User: A phenylalanine flanked by two prolines sits in a loop of my target, a putative methyltransferase from Methanosarcinales. How does my nanobody meet it?

Target: MDIEEVVRIHAKPSGEEGKKVGLEMNEHHFDLWKWGVGHISIEPASWILDVGCGGGRAVSILADLVEAGKVYGIDHSPEMVGLATELNRDAVVSEHVTIIHSSVSELPFPDGMFDIVTAFETCYFWPDIVEDLKEVRRVLKDGGMLLLVNEMYEHASFEDRNTPYSKVDGMNIFSPQDYRDMLESAGFSSVDIDEAPENNWITVIAVK

Starting nanobody: EVQLVESGGGLVQAGGSLRLSCVASGIIVELHNMAWYRQPPGNERDWVATIFKDTLLYADSVKGRFTVSRDNAKNTLYLQMNSLEPEDTATYYCWDRKNKIWGQGTLVTVSS

Predicted starting complex, target first:
Amino acid sequence: MDIEEVVRIHAKPSGEEGKKVGLEMNEHHFDLWKWGVGHISIEPASWILDVGCGGGRAVSILADLVEAGKVYGIDHSPEMVGLATELNRDAVVSEHVTIIHSSVSELPFPDGMFDIVTAFETCYFWPDIVEDLKEVRRVLKDGGMLLLVNEMYEHASFEDRNTPYSKVDGMNIFSPQDYRDMLESAGFSSVDIDEAPENNWITVIAVK
Amino acid sequence: EVQLVESGGGLVQAGGSLRLSCVASGIIVELHNMAWYRQPPGNERDWVATIFKDTLLYADSVKGRFTVSRDNAKNTLYLQMNSLEPEDTATYYCWDRKNKIWGQGTLVTVSS
């Protein structure tokens, strides 16, 4: 499978092949996820939204961390919503977890619902990044935070590896300065960025 | 021009039921992120429920007692309110998130 097909499947996984890729990506990215989440403190009563929740592995772990809170997951792929719901079945039945087929561009949530919004490996594909970040900011509480965690960012050491991905329609690879500019344009009050340049990993933390 | 007109409010005793309606013009309710909010006397508006596509969401305070729905043929949003409590006393508004338009509201008073 060529690189465009791999990226297309990861952007909106569908069918039987999309289900397999969604599950594999969750397992593949565990080290990245641990690194990213390690940058923030999560209170047990927190309300968390995971944007682009995929097969729901991150949702499952977040749900264990917020025993007195709630976790919501959204994905624009119906197949991923199905996988995430099945993986988290007990928590969904108890309403500790809620999985929704939705786009980040128009979230069904009221203003100020969440303490934390997470996005692992998904903002590359957001259709209108600044407007979508404004929608994320809308659903955050005052003082709430957005955590973006990605395994690719614009860095000279990875230009050769990243170039084929940057040519994929609908995929954007951002620099650290791009993240600052986009988040400031969206109205976040502070932006902290940590890079792991050896891995091309980036964690971005923005506060409402 | 978008207009939302609520109706069905009134006085009801605790434990009773009411069904609120919100008739919309200028939009297709089925295609919009629609919500019910309520404003208790002397307080701010509080979110009650959302209906968007197949997604239904409820505030914890009304979950299990209230049901939001719509009738696409009538372009109308409903809020069925059961097991009403005095704390449910408020003016109820429908909200179209896309256009940021409120209705005029309908008063619900729940007596003990």
């Amino acid at each position: 499978m060529d690189i465009e097909e791999v990226v297309r499947i990861h952007a909106k996984p569908s069918g039987e092949e999309g289900k397999k890729v969604g599950l594999e990506m969750n397992e593949h990215h565990f080290d990245l996820w641990k690194w990213g989440v390690g940058h923030i403190s999560i209170e047990p009563a927190s309300w968390i939204l995971d944007v682009g929740c995929g097969g729901g592995r991150a949702v499952s772990i977040l749900a264990d961390l917020v025993e007195a809170g709630k976790v919501y997951g959204i994905d624009h792929s119906p197949e991923m919503v199905g996988l995430a719901t099945e993986l988290n079945r007990d928590a969904v039945v108890s309403e500790h977890v809620t999985i929704i087929h939705s786009s980040v561009s128009e979230l069904p949530f009221p203003d100020g619902m969440f303490d934390i919004v997470t996005a692992f490996e998904t903002c590359y594909f957001w259709p209108d990044i600044v407007e979508d970040l404004k929608e994320v900011r809308r659903v955050l509480k005052d003082g709430g935070m957005l955590l973006l965690v990605n395994e690719m960012y614009e860095h000279a050491s990875f230009e050769d590896r990243n170039t084929p991905y940057s040519k994929v329609d609908g995929m954007n690879i951002f620099s650290p300065q791009d993240y600052r500019d986009m988040l400031e344009s969206a109205g976040f009050s502070s932006v902290d960025i940590d890079e792991a340049p050896e891995n091309n990993w980036i964690t971005v933390i923005a506060v409402k | 021009e978008v207009q939302l007109v609520e109706s069905g409010g009134g006085l009801v005793q605790a434990g009773g039921s009411l069904r609120l309606s919100c008739v919309a013009s200028g939009i297709i309710v089925e295609l919009h992120n629609m919500a019910w909010y309520r404003q208790p006397p002397g307080n701010e508006r509080d979110w009650v429920a959302t209906i968007f596509k197949d997604t239904l969401l409820y505030a914890d305070s009304v979950k299990g007692r209230f049901t939001v729905s719509r009738d696409n043929a009538k372009n109308t949003l409903y809020l069925q309110m059961n097991s009403l409590e005095p704390e449910d006393t408020a003016t109820y508004y429908c909200w179209d998130r896309k256009n940021k338009i409120w209705g005029q509201g309908t008063l619900v008073t729940v007596s003990s």

Model: Every structure and effect here comes from computed predictions, not measurements. In CDR2, binder Leu57 lies against that phenylalanine, target Phe109, and nearby Ile100 and Pro108. Framework Trp47 covers target Pro110, and CDR3 Arg97 forms salt bridges with target Glu106 and Glu135. Numbering runs sequentially along each chain, and each mutant is compared with the baseline, the best design so far.

User: Is H32Y+N33S+L57W harmful or helpful?

Model: Very harmful, the prediction suggests. In CDR1, His32 has no steady contact, while Asn33 hydrogen-bonds to the backbone of target Leu107. The mutant cannot be placed reliably, so no single replacement can be blamed.

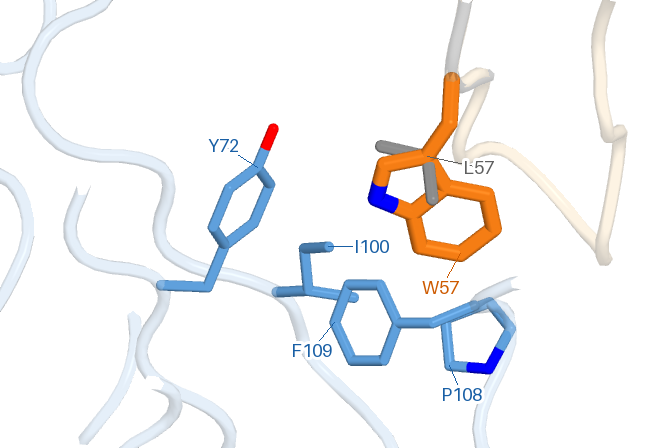
L57W is overlaid on the earlier pose, with the old side chain gray, the new one orange, and target Tyr72, Ile100, Pro108 and Phe109 blue. The close-ups each come from a single predicted structure, whose polar contacts are dashed; the description keeps to bonds found in a majority of the models.

User: Is T50V+T55H+L57W likely to make the binder stickier?

Model: Yes, it is predicted to be stickier, and it becomes the baseline. Binder Trp57 keeps leucine's contacts, adds target Pro110 and Met113, and hydrogen-bonds to Tyr72. Binder Val50 meets target Pro110 where threonine only grazes Pro108, and binder His55 keeps target Ile100 but leaves Pro108. Fuller coverage of this hydrophobic patch plausibly explains the joint gain.

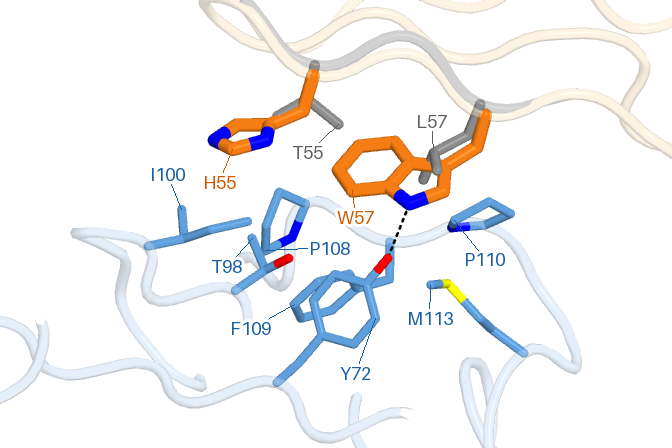
L57W and T55H are shown with target Tyr72, Ile100, Phe109 and Met113.

User: Explain briefly how H55V+W57L+K98R changes binding.

Model: It sharply erodes predicted binding. Of tryptophan's partners, binder Leu57 keeps only target Phe109. That loss seems to outweigh Val55 reaching target Pro108 and Arg98 forming a salt bridge with target Glu106.

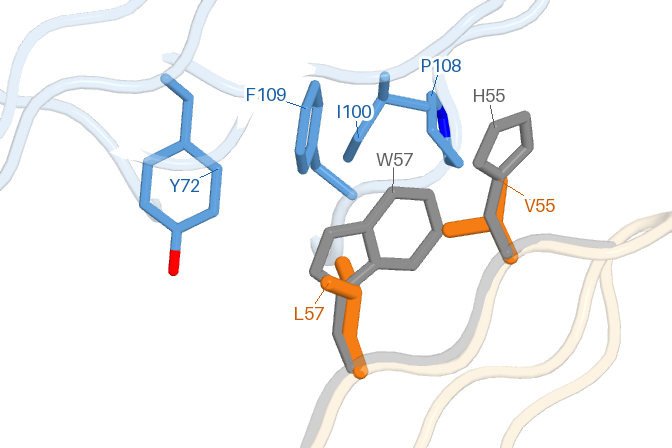
W57L and H55V appear beside target Tyr72, Ile100, Pro108 and Phe109.

User: Does N33S+D54E harm or help?

Model: It helps in the model, and both replacements carry forward. Binder Ser33 keeps asparagine's hydrogen bond to the backbone of target Pro108, and position 54 has no steady contact either way. The contacts don't explain the gain.

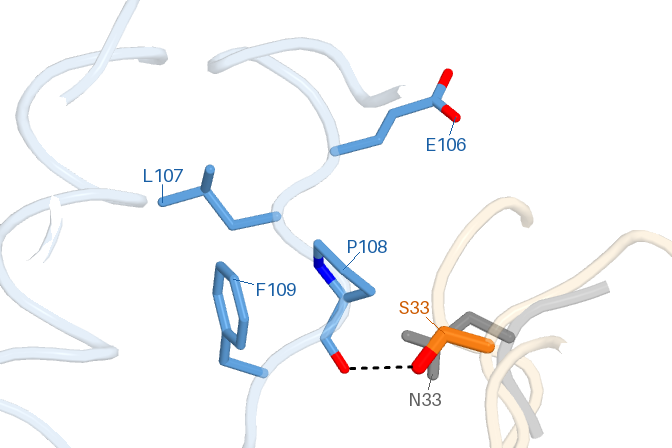
N33S is shown by target Leu107, Pro108 and Phe109.

User: Would S33K+F52G+R97Y make it stickier?

Model: No, it is expected to be far less sticky, with no dependable pose. Glycine removes the Phe52 ring from target Ile100 and Pro108, and lysine may be too long for Ser33's spot.

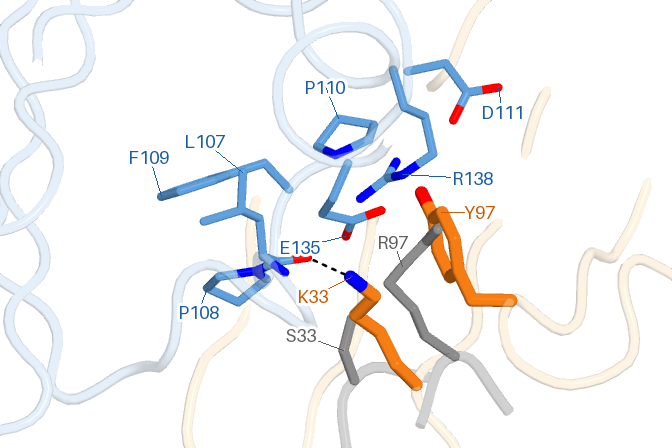
R97Y and S33K appear with target Pro108, Glu135 and Arg138.

User: How does V50K+F52M+H55S change binding?

Model: It greatly weakens modelled binding and leaves the placement uncertain. Lysine brings a charge to where Val50 meets target Pro110, and both rings beside target Ile100 are replaced, probably a poor match for a nonpolar surface.

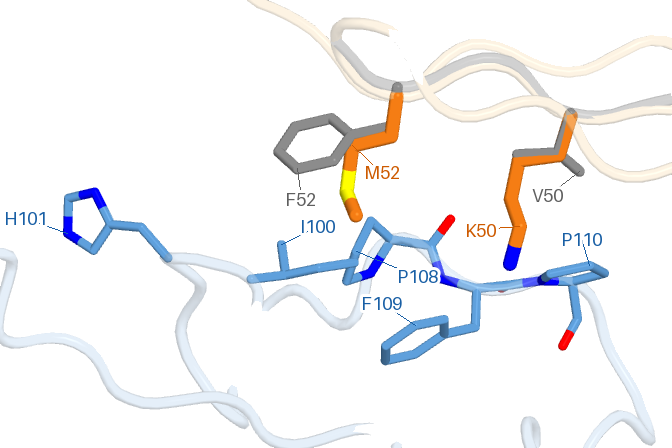
F52M and V50K are overlaid on the earlier pose near target Ile100, Pro108 and Pro110.

User: Is S33I+H55R+R97K harmful or helpful?

Model: Very harmful, by prediction, and no trustworthy pose emerges. Isoleucine lacks the hydroxyl that Ser33 can offer the backbone of target Pro108, though the other replacements may also contribute.

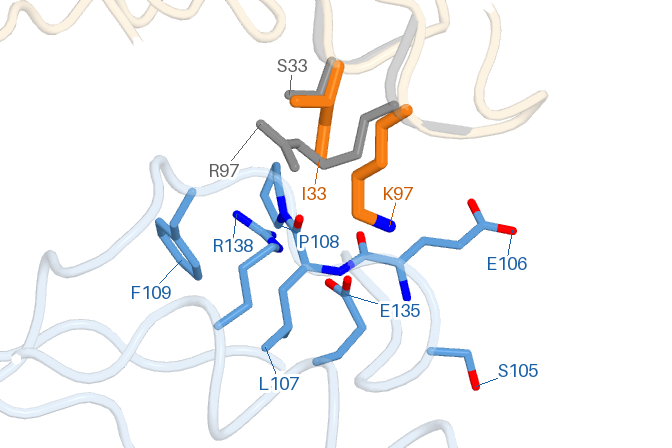
R97K and S33I are overlaid on the earlier pose near target Pro108, Glu135 and Arg138.

User: Is S33V+V50S+R97Y likely to be stickier?

Model: No, it is computed to be much less sticky, and its contacts are unresolved. The chemistry looks reversed: nonpolar valine where Ser33 hydrogen-bonds, and polar serine where Val50 touches target Pro110.

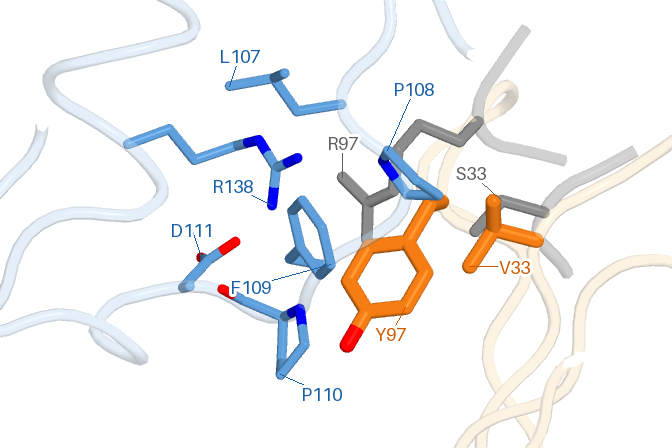
R97Y and S33V are drawn with target Pro108, Pro110 and Arg138.

User: Explain what H55V+R97Q does to binding.

Model: It erodes predicted binding. Binder His55 rests on target Ile100, and binder Arg97 on target Arg138, whereas valine and glutamine only brush them. Looser packing may cost more than removing the like charge saves.

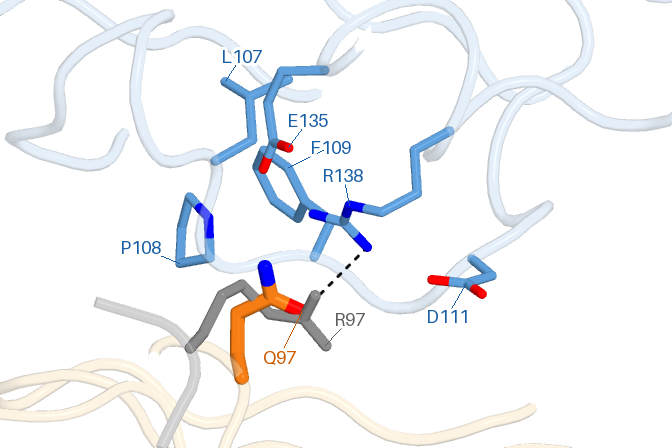
R97Q is shown near target Phe109, Glu135 and Arg138.

User: Is F52Y+K98Y harmful or helpful?

Model: Harmful, according to the model. Binder Tyr52 keeps target Ile100 and Pro108 and adds a hydrogen bond to the His101 backbone, while binder Tyr98, like lysine, touches target Glu106. These contacts leave the decline unexplained.

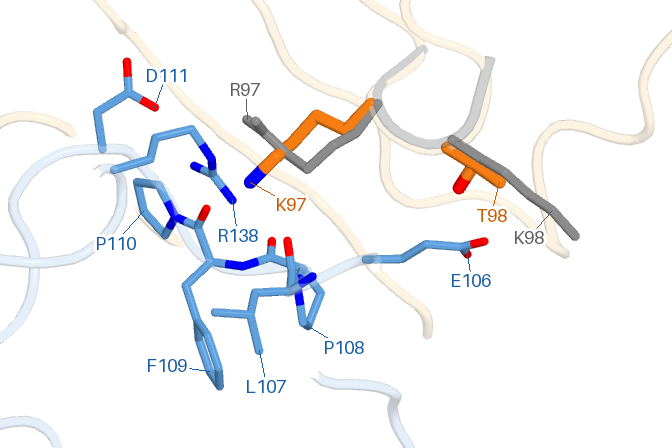
R97K and K98T are overlaid on the earlier pose near target Glu106 and Arg138.

User: Would V50E+R97K+K98T make the binder stickier?

Model: No, it is predicted to be far less sticky, with no settled pose. Glutamate puts a charge at Val50's nonpolar contact with target Pro110, and threonine may not reach target Glu106 as Lys98 does.

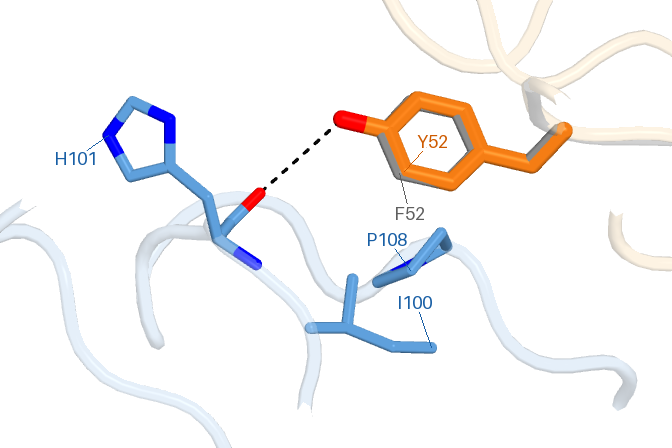
F52Y appears with target Ile100, His101 and Pro108.

User: How does S33I+V50F+W57Y change binding?

Model: It cuts computed binding severely. Binder Phe50 adds target Phe109, but Ile33 loses the hydrogen bond to target Pro108. Binder Tyr57 leaves target Ile100 and touches Tyr72 without hydrogen-bonding to it. The new packing apparently cannot compensate.

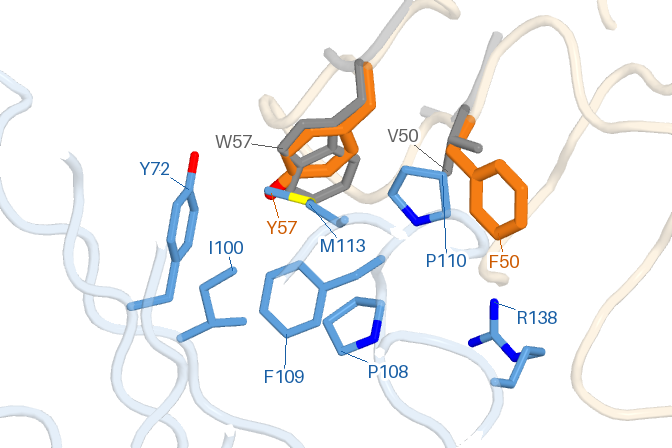
W57Y and V50F are shown with target Tyr72, Ile100, Phe109 and Pro110.

User: Does V50L+K53N+R97T harm or help?

Model: It is expected to do considerable harm, and its pose is unreliable. Binder Lys53 hydrogen-bonds to the backbone of target His101, and binder Arg97 lies along target Arg138. Shorter side chains might miss both.

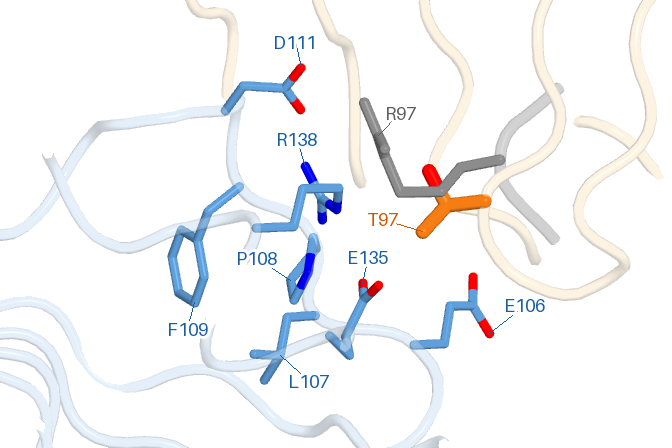
R97T is drawn near target Glu106, Glu135 and Arg138.

User: Is I28T+V29I+L56I likely to be stickier?

Model: Yes, it is stickier in the prediction, and it becomes the baseline. None of these CDR1 and CDR2 positions steadily touches the target, before or after. Elsewhere, binder Tyr37 settles against target Asp111, and binder Trp57 against target Tyr72, so the effect may be indirect, through loop shape.

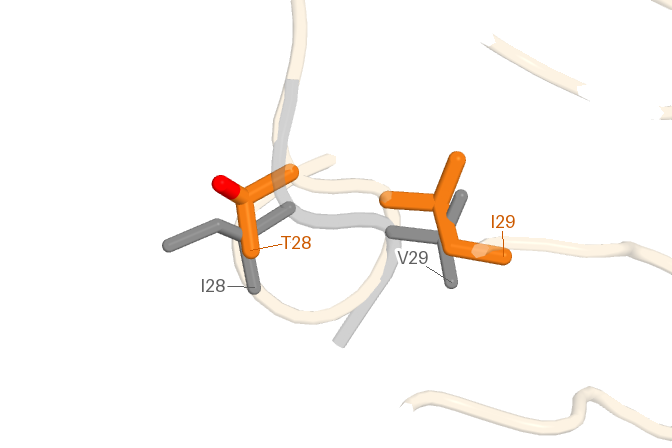
I28T and V29I are shown with no target residue close enough to draw.

User: Explain briefly how K53D+H55I changes binding.

Model: It strongly erodes modelled binding. Binder Ile55 still meets target Ile100, but Asp53 loses lysine's hydrogen bond to target His101, and Ser33 comes away from target Pro108. Losing those backbone anchors is a plausible cause.

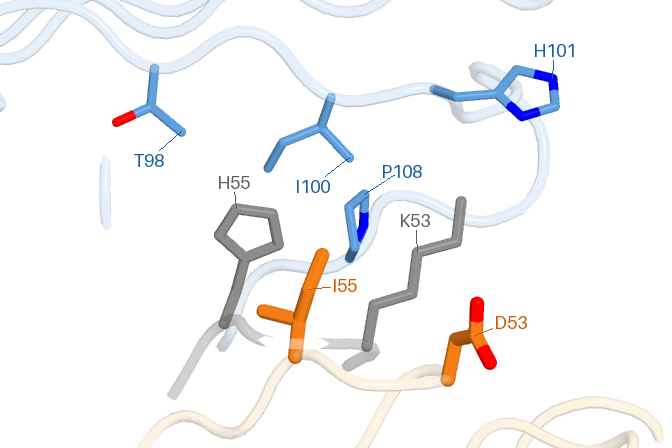
H55I and K53D appear beside target Ile100, His101 and Pro108.

User: Is S33Y+K53L+K98F harmful or helpful?

Model: Very harmful, the model suggests, with no clear placement. Leucine's side chain cannot hydrogen-bond to target His101, and tyrosine may crowd Ser33's site beside target Pro108.

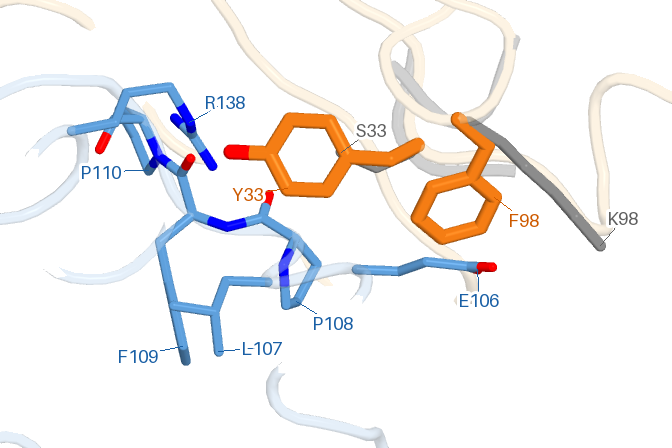
S33Y and K98F are overlaid on the earlier pose near target Glu106 and Pro108.

User: Would H55M+W57F+R97Y make it stickier?

Model: No, it is predicted to be much less sticky. Binder Met55 and Tyr97 retain target Ile100 and Arg138 respectively, but Phe57, lacking tryptophan's ring NH and reach, loses target Tyr72 and Ile100. Binder Ser33 also loses its hydrogen bond. Either loss could matter.

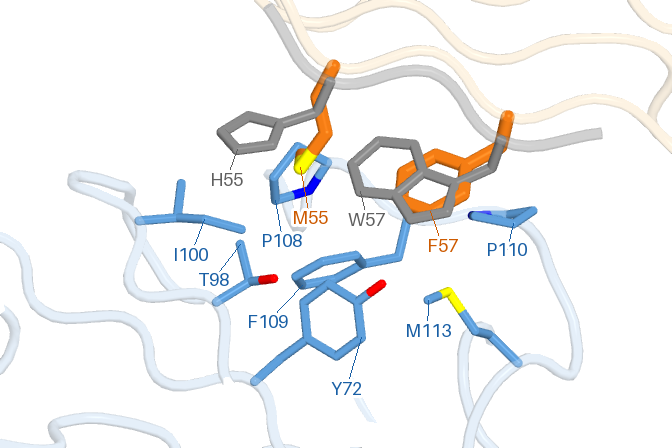
W57F and H55M are drawn with target Tyr72, Ile100, Phe109 and Met113.

User: How does V50M+W57Y+R97G change binding?

Model: It leaves predicted binding about as is, so the baseline stays. Binder Tyr57 keeps only target Pro110 and Met113, and Gly97 gives up target Arg138. Binder Met50, however, extends from target Pro110 across Phe109 and Pro108, which may compensate.

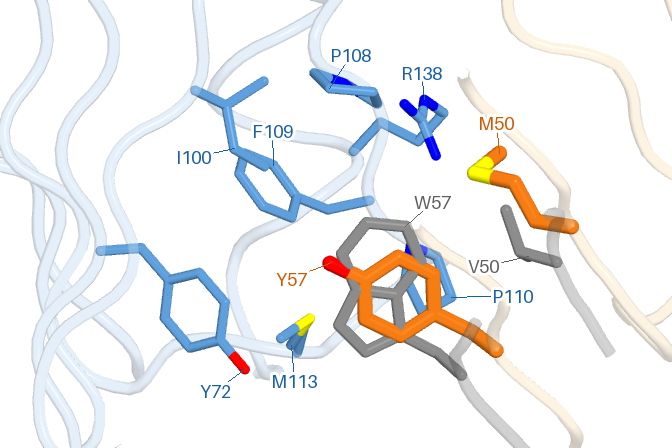
W57Y and V50M appear with target Pro108, Phe109, Pro110 and Met113.

User: Which design is best overall?

Model: The one carrying I28T+V29I+N33S+T50V+D54E+T55H+L56I+L57W. It is predicted to bind far better than the start, with a confidently modelled interface.

Its sequence: EVQLVESGGGLVQAGGSLRLSCVASGITIELHSMAWYRQPPGNERDWVAVIFKEHIWYADSVKGRFTVSRDNAKNTLYLQMNSLEPEDTATYYCWDRKNKIWGQGTLVTVSS

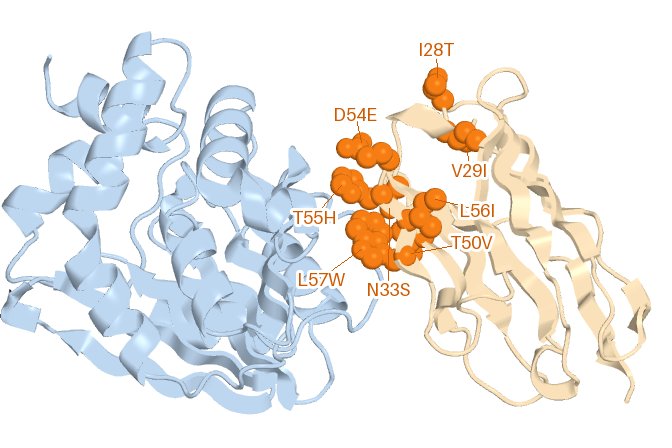
The whole final complex shows the target pale blue, the binder pale orange, and side chains that differ from the start as orange spheres.

User: What does this target want from a binder?

Model: The predictions favor hydrophobic cover over target Ile100, Pro108, Phe109, Pro110 and Met113. The binder supplies it with Trp57, which also hydrogen-bonds to target Tyr72, backed by rings at 47, 52 and 55 and valine at 50. Around that core, they favor a small polar residue at binder position 33 and lysine at 53, both hydrogen-bonding to target backbone. At the edge, binder Tyr37, Arg97 and Lys98 meet target Asp111, Arg138 and Glu106 respectively.

They disfavor mutants with bulky or nonpolar residues at 33, a charge at 50, or replacements of Phe52 or Lys53. Shrinking Trp57 breaks even only alongside Met50 and Gly97. Because the replacements come in groups, each of these preferences is an inference.